# Nanobody mutations against the sugar-specific transcriptional regulator TrmB

Target, TrmB from an unclassified Methanoregula (possibly a single domain): MESGELTYLSDEQETYVRLLRAAVPRDSDSRALVYILYNPGSTSKEIFLGTGICFGTLSLALGRLGEQGWWDRGSS

Starting nanobody binder, numbered sequentially rather than by an antibody scheme: QVQLQESGGGLVQAGGSLRLSCAASGSIGSINRWGWYRQAPGKQRELVAVIVRGIPAYADSVKGRFTISRDNAKNTVYLQMDSLRPEDTAVYYCNALVTRYGSTNYWGQGTQVTVSS

All structures and effects on binding described here are computational predictions, not laboratory measurements.

## I51Y/Y58M

In the binder's CDR2, I51 grazes target Y16, and Y58 hydrogen-bonds through its backbone to target Y38. The predicted consequence of I51Y/Y58M is impaired binding, so the starting design remains the parent. The mutant has no reliable pose. Position 51 usually faces a nanobody's core, where tyrosine may be too bulky.

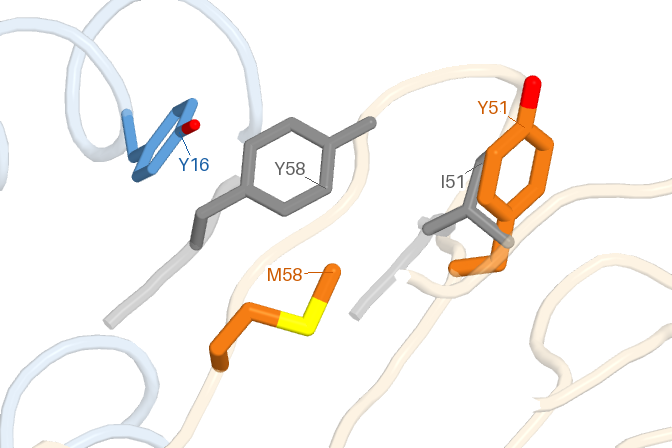
I51Y/Y58M near target Y16, with old side chains gray, new ones orange and target residues blue. Only one of the repeated predictions is pictured each time, with dashes for its possible hydrogen bonds; the description keeps to bonds found in a majority of the models.

## V52I/L97I/N105D

Binder V52 in CDR2 packs against target Y16, L20 and W70, and its backbone hydrogen-bonds to Y16. In CDR3, L97 contacts target G69 and W70, while N105 has no steady partner. V52I/L97I/N105D likely makes a looser binder than the parent. No dependable pose emerges; even conservative replacements may disturb closely fitted hydrophobic contacts.

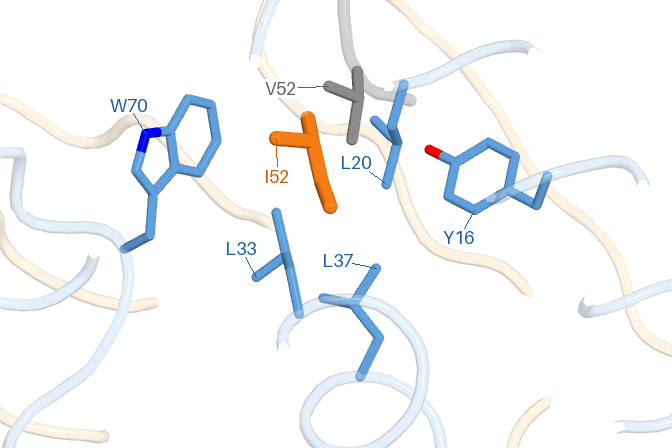
V52I with target Y16, L20, L33, L37 and W70.

## V52I/A57Y/Y58K

These CDR2 mutations replace binder V52 and A57, which both lie against target Y16, and Y58, whose backbone bonds to target Y38. The mutant is predicted to bind worse than the parent. Its placement is uncertain, but two larger side chains could crowd target Y16.

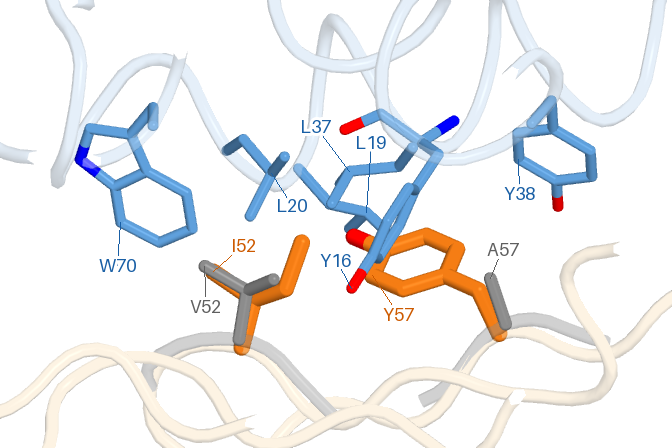
V52I and A57Y, overlaid on the parent's pose, with target Y16, L20, Y38 and W70.

## R33K/P56D/L97M

Binder R33 in CDR1 rests on target L37 and W70, P56 in CDR2 brushes target Y16, and L97 contacts target G69 and W70. These changes weaken predicted binding and leave the pose unresolved. Two of them alter the packing around target W70, a possible cause.

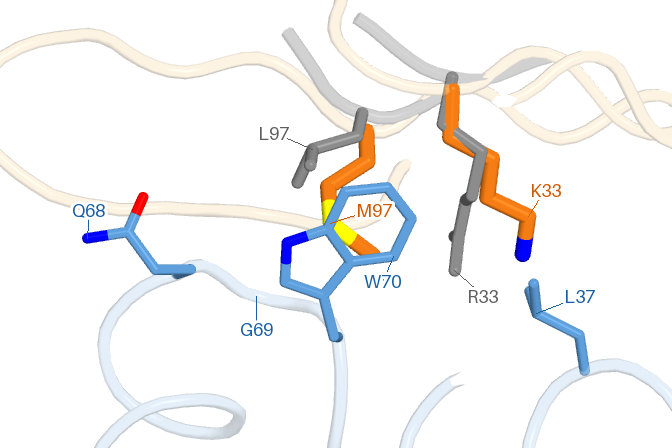
R33K and L97M, overlaid on the parent's pose, with target L37, Q68, G69 and W70.

## R33Y/V52I/T104L

Binder R33 and V52 both touch target W70, whereas T104 in CDR3 makes no lasting contact. R33Y/V52I/T104L is expected to bind more loosely than the parent. No pose is trustworthy, though a rigid ring and an extra methyl group may compete for space near target W70.

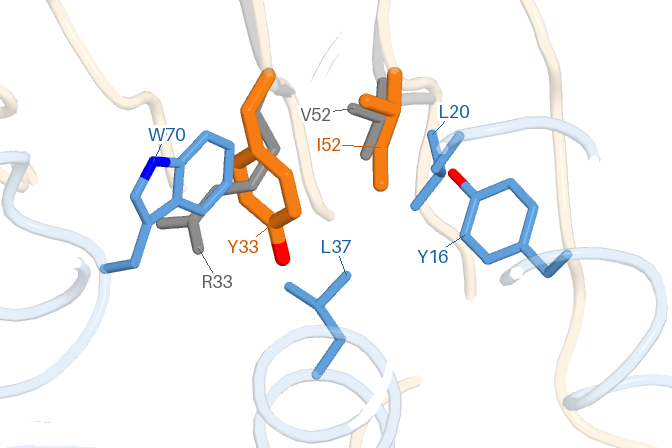
R33Y and V52I, overlaid on the parent's pose, with target Y16, L20, L37 and W70.

## V52I/P56T/Y58N

This mutant alters binder V52, set against target Y16, L20 and W70, along with P56 near target Y16 and Y58 beside target Y38. Compared with the parent, it is modelled to bind worse, without a settled pose. Every mutant carrying V52I has fallen short, suggesting little spare room there, although the mutation is never tested alone.

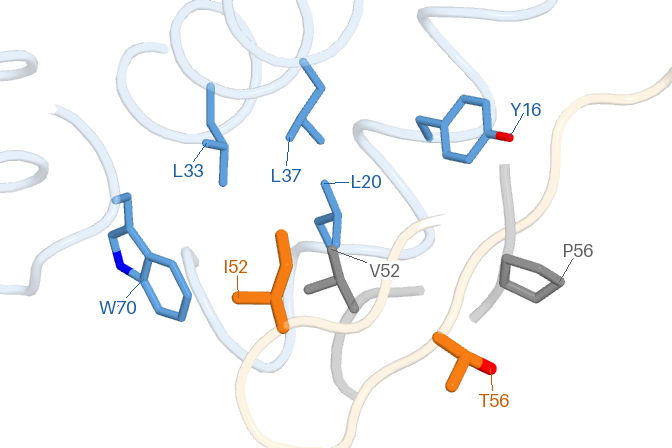
V52I with target Y16, L20, L33, L37 and W70.

## R53Q/Y58K/T99S

Binder R53 in CDR2 packs against target A23, Y58 makes its backbone bond to target Y38, and T99 in CDR3 has no stable contact. The predicted result is enhanced binding, and the mutant becomes the parent.

Binder Q53 now lies against target W70, and S99 lightly touches target G69. K58 keeps the bond to target Y38, which needs no particular side chain. Elsewhere, binder N105 gains a hydrogen bond to target S75, while binder K63 loses its salt bridge with target E12. Neutral glutamine may suit the surface around target W70, but the three mutations share the credit.

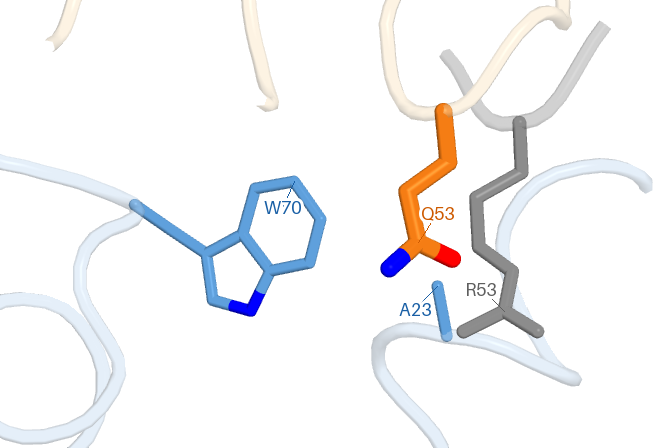
R53Q with target A23 and W70.

## K58Y/L97R

Binder K58 bonds through its backbone to target Y38, and L97 packs against target G69, W70 and W71. K58Y/L97R likely makes a far looser binder than the parent, with no reliable pose. The new arginine would share the surroundings of target W70 with binder R33, so charge repulsion is one possibility.

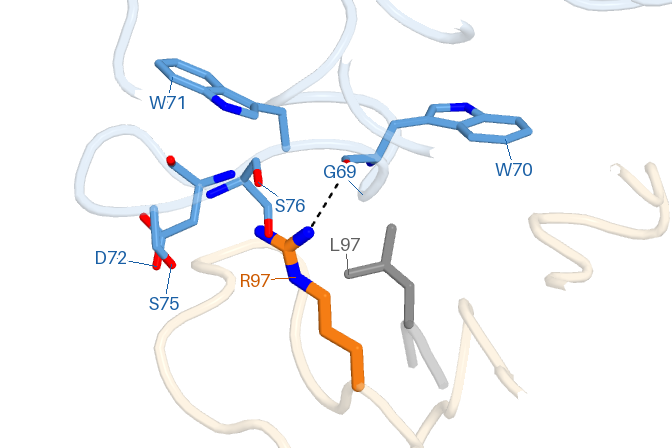
L97R with target G69, W70, W71, D72, S75 and S76.

## P56L/S103G

Binder P56 only skims target Y16, while S103 in CDR3 sits against target G69 and hydrogen-bonds to its backbone. The mutant is predicted to bind much worse than the parent and cannot be placed with confidence. Glycine has no hydroxyl to offer, and both mutations may make their loops more flexible.

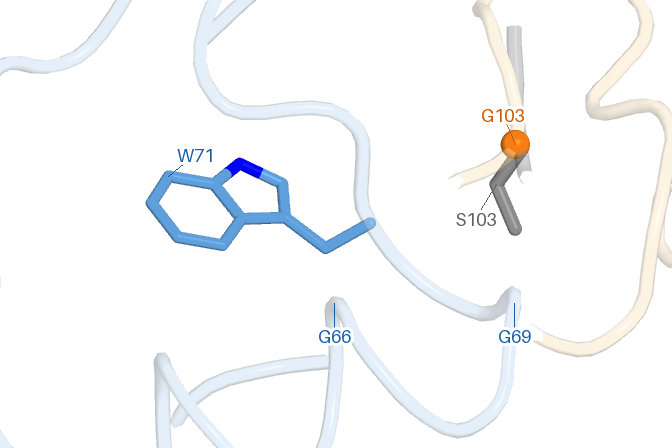
S103G, overlaid on the parent's pose, with target G66, G69 and W71.

## I55F/S103Y

Binder I55 in CDR2 covers target Y16, L19 and L20 and makes a backbone hydrogen bond to Y16; S103 bonds to target G69. Introducing the two aromatic rings severely impairs predicted binding. The pose is undefined, but either ring could be too large for the space it inherits.

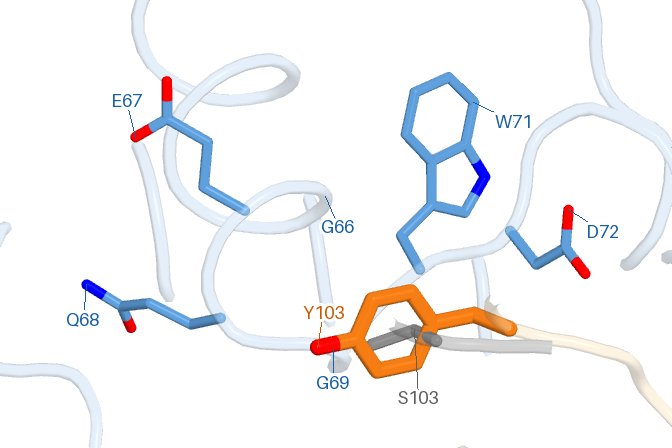
S103Y with target G66, E67, Q68, G69, W71 and D72.

## V50W/S103K

Binder V50 in CDR2 fits against target Y16 and L37, and S103 against target G69. V50W/S103K is expected to be a much looser binder than the parent. No credible pose results. Tryptophan may overfill the valine's site, and lysine is unlikely to reproduce serine's short-range hydrogen bond.

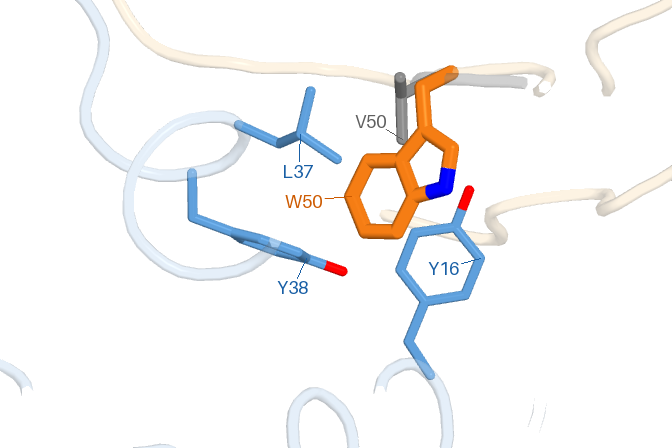
V50W, overlaid on the parent's pose, with target Y16, L37 and Y38.

## V52W/S103T

Binder V52 sits among target Y16, L20 and W70, and S103 bonds to the backbone of target G69. Relative to the parent, the mutant is computed to bind far worse, and its pose is uncertain. Threonine retains a hydroxyl, making the bulky tryptophan the likelier cause, though every replacement of S103 has accompanied a large loss.

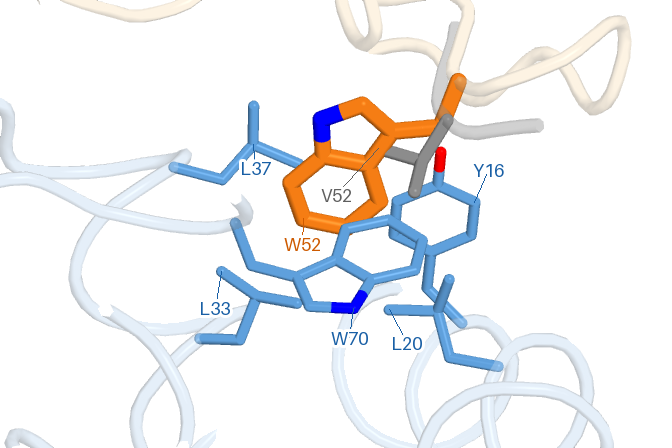
V52W with target Y16, L20, L33, L37 and W70.

## Q53L/I55M/T104N

Binder Q53 contacts target W70, I55 lies across target Y16, L19 and L20, and T104 grazes target D72. Together these mutations reduce predicted binding. With no dependable pose the cause is unclear; flexible methionine may fit the target helix less snugly than isoleucine.

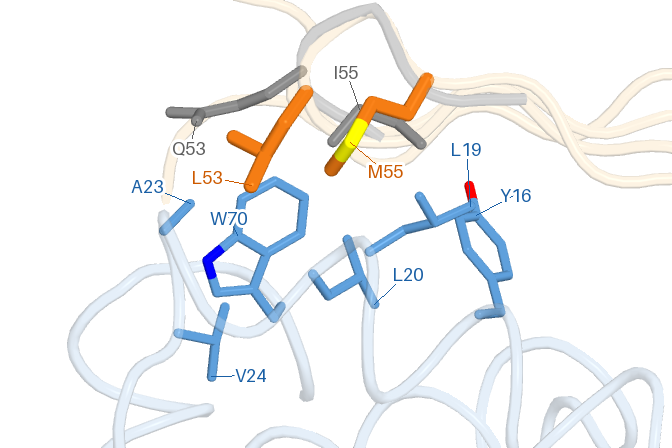
Q53L and I55M with target Y16, L19, L20, A23, V24 and W70.

## Q53R/L97R/T104I

Binder Q53 and L97 both pack against target W70, and T104 lies at the edge of target D72. Q53R/L97R/T104I likely binds far more loosely than the parent, and no clear pose is found. Arginines at binder positions 33, 53 and 97 may concentrate too much positive charge around one tryptophan.

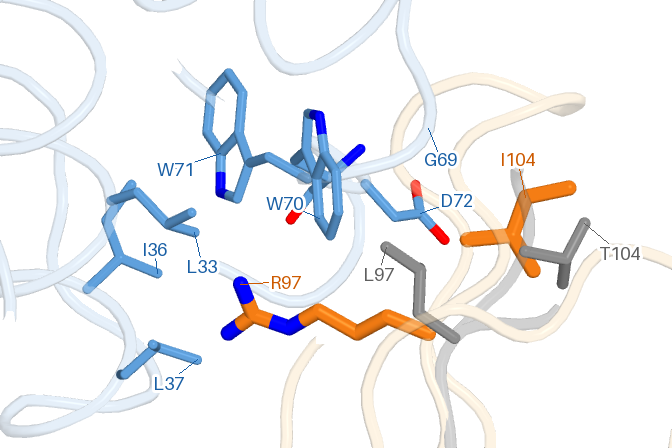
L97R and T104I, overlaid on the parent's pose, with target L37, G69, W70, W71 and D72.

## R33L/L97R

In the parent, binder R33 packs against target L37 and hydrogen-bonds to the backbone of target W70, while L97 contacts target G69, W70 and W71. The mutant is predicted to bind far better and becomes the parent.

The pose shifts. Binder L33 packs against target L33 and W70, and R97 both rests on target W70 and takes over the bond to its backbone. Binder Y37, L47 and V52 gain packing with target L37, Y16 and A23, respectively. Binder I55 loses its hold on target Y16, and binder N32 leaves target W70.

L97R accompanied large predicted losses while R33 was present, so the two mutations probably cooperate. Leucine suits the hydrophobic patch, leaving a single arginine to reach the target backbone without a like charge beside it.

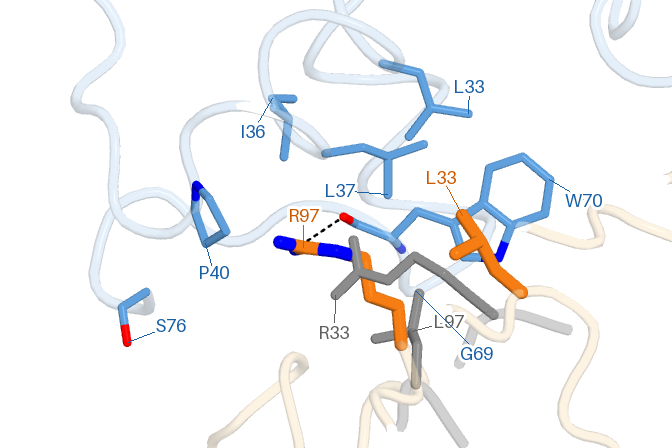
R33L/L97R with target L33, I36, L37, P40, G69, W70 and S76.

## A57Y/T104K

Binder A57 now packs against target Y16, L19 and L20, and T104 against target G69, W71 and D72. The predicted effect of A57Y/T104K is weaker binding, so the parent is retained.

Y57 keeps alanine's contacts and adds hydrogen bonds to the backbone of target L19 and L20, but K104 merely brushes target G69. Binder L47, V52 and I55 lose packing with target Y16, A23 and L20, respectively. These losses apparently outweigh the new bonds and other gains, including binder L33 against target L37.

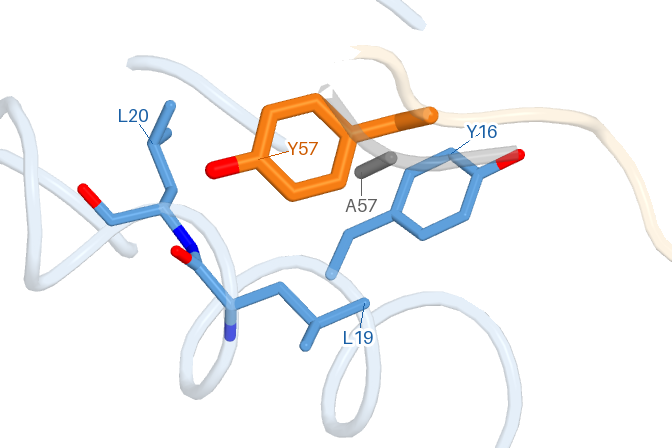
A57Y with target Y16, L19 and L20.

## R97L/S103V

Binder R97 packs against target W70 and bonds to its backbone, whereas S103 now only skims target D72 and S75. R97L/S103V likely makes a far looser binder than the parent, with no reliable pose. Leucine cannot supply arginine's hydrogen bond, which is a plausible cause, although S103V may contribute.

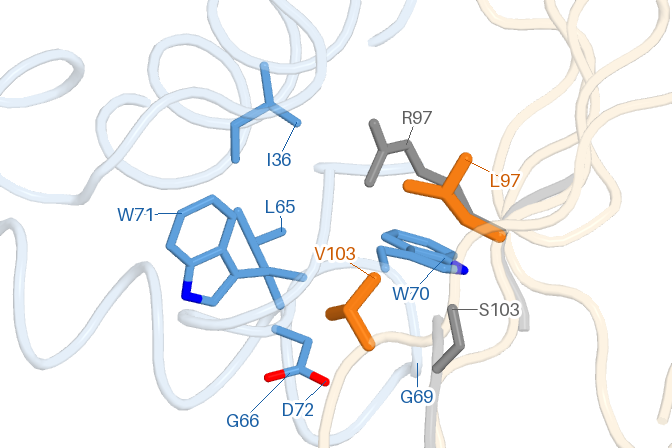
R97L/S103V, overlaid on the parent's pose, with target G69, W70, W71 and D72.

## R97V/S99F/N105H

In the binder's CDR3, R97 holds target W70, S99 grazes target G69, and N105 contacts target S76 and hydrogen-bonds to its backbone. The mutant is modelled to bind much worse than the parent, and its position is unresolved. Valine again removes the bond to target W70, and histidine may disturb the one to target S76.

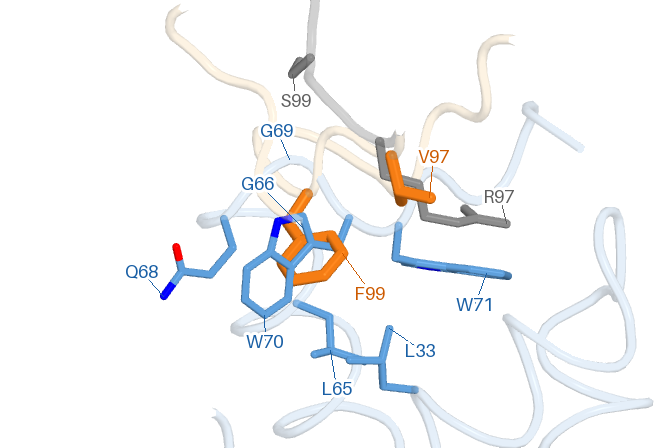
R97V and S99F, overlaid on the parent's pose, with target L33, Q68, G69, W70 and W71.

## Q53T/P56Y/G102H

Binder Q53 packs against target W70. P56 lightly touches target L19 and L20, as G102 in CDR3 does target D72. These mutations greatly impair predicted binding.

T53 leaves target W70 and only grazes target A23, while Y56 and H102 find no steady partners. Binder L33, L47 and I55 lose target L33, Y16 and L20, respectively, although binder N32 gains contacts with target Q68 and W70, and binder L33 with target L37. Replacing proline and glycine may reshape the loops and loosen the hydrophobic packing.

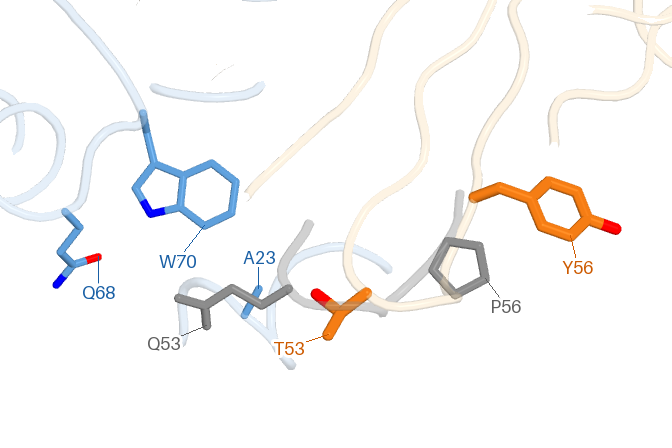
Q53T and P56Y with target A23, Q68 and W70.

## Final design

The best design is the R33L/L97R mutant, which carries R33L/R53Q/Y58K/L97R/T99S relative to the start. It is predicted to bind far better than the starting nanobody, with a confidently modelled interface.

Final sequence: QVQLQESGGGLVQAGGSLRLSCAASGSIGSINLWGWYRQAPGKQRELVAVIVQGIPAKADSVKGRFTISRDNAKNTVYLQMDSLRPEDTAVYYCNARVSRYGSTNYWGQGTQVTVSS

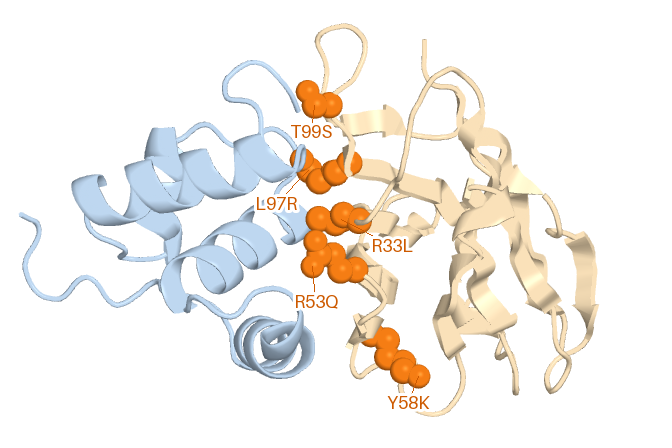
The final complex, with the target pale blue, the binder pale orange and side chains that differ from the start as orange spheres.

## What the predictions favor

The predictions favor compact hydrophobic side chains against the target's helical surface. Binder V50, V52, I55 and A57 together cover target Y16, L19, L20, A22, A23 and L37. Framework residues Y37, L47 and W107 extend the interface over target L37, Y38 and P40.

At target W70, the favored arrangement is leucine at binder position 33, glutamine at 53 and arginine at 97, which both packs and hydrogen-bonds. In CDR3, binder V98 and N105 bond to the backbones of target G69 and S76, and the small T104 fits against target G69, W71 and D72.

The predictions disfavor larger residues at binder positions 50, 52, 55 and 57, arginines at both 33 and 97, and replacement of P56 or S103. Because every mutant combines several changes, these preferences are inferences about individual positions.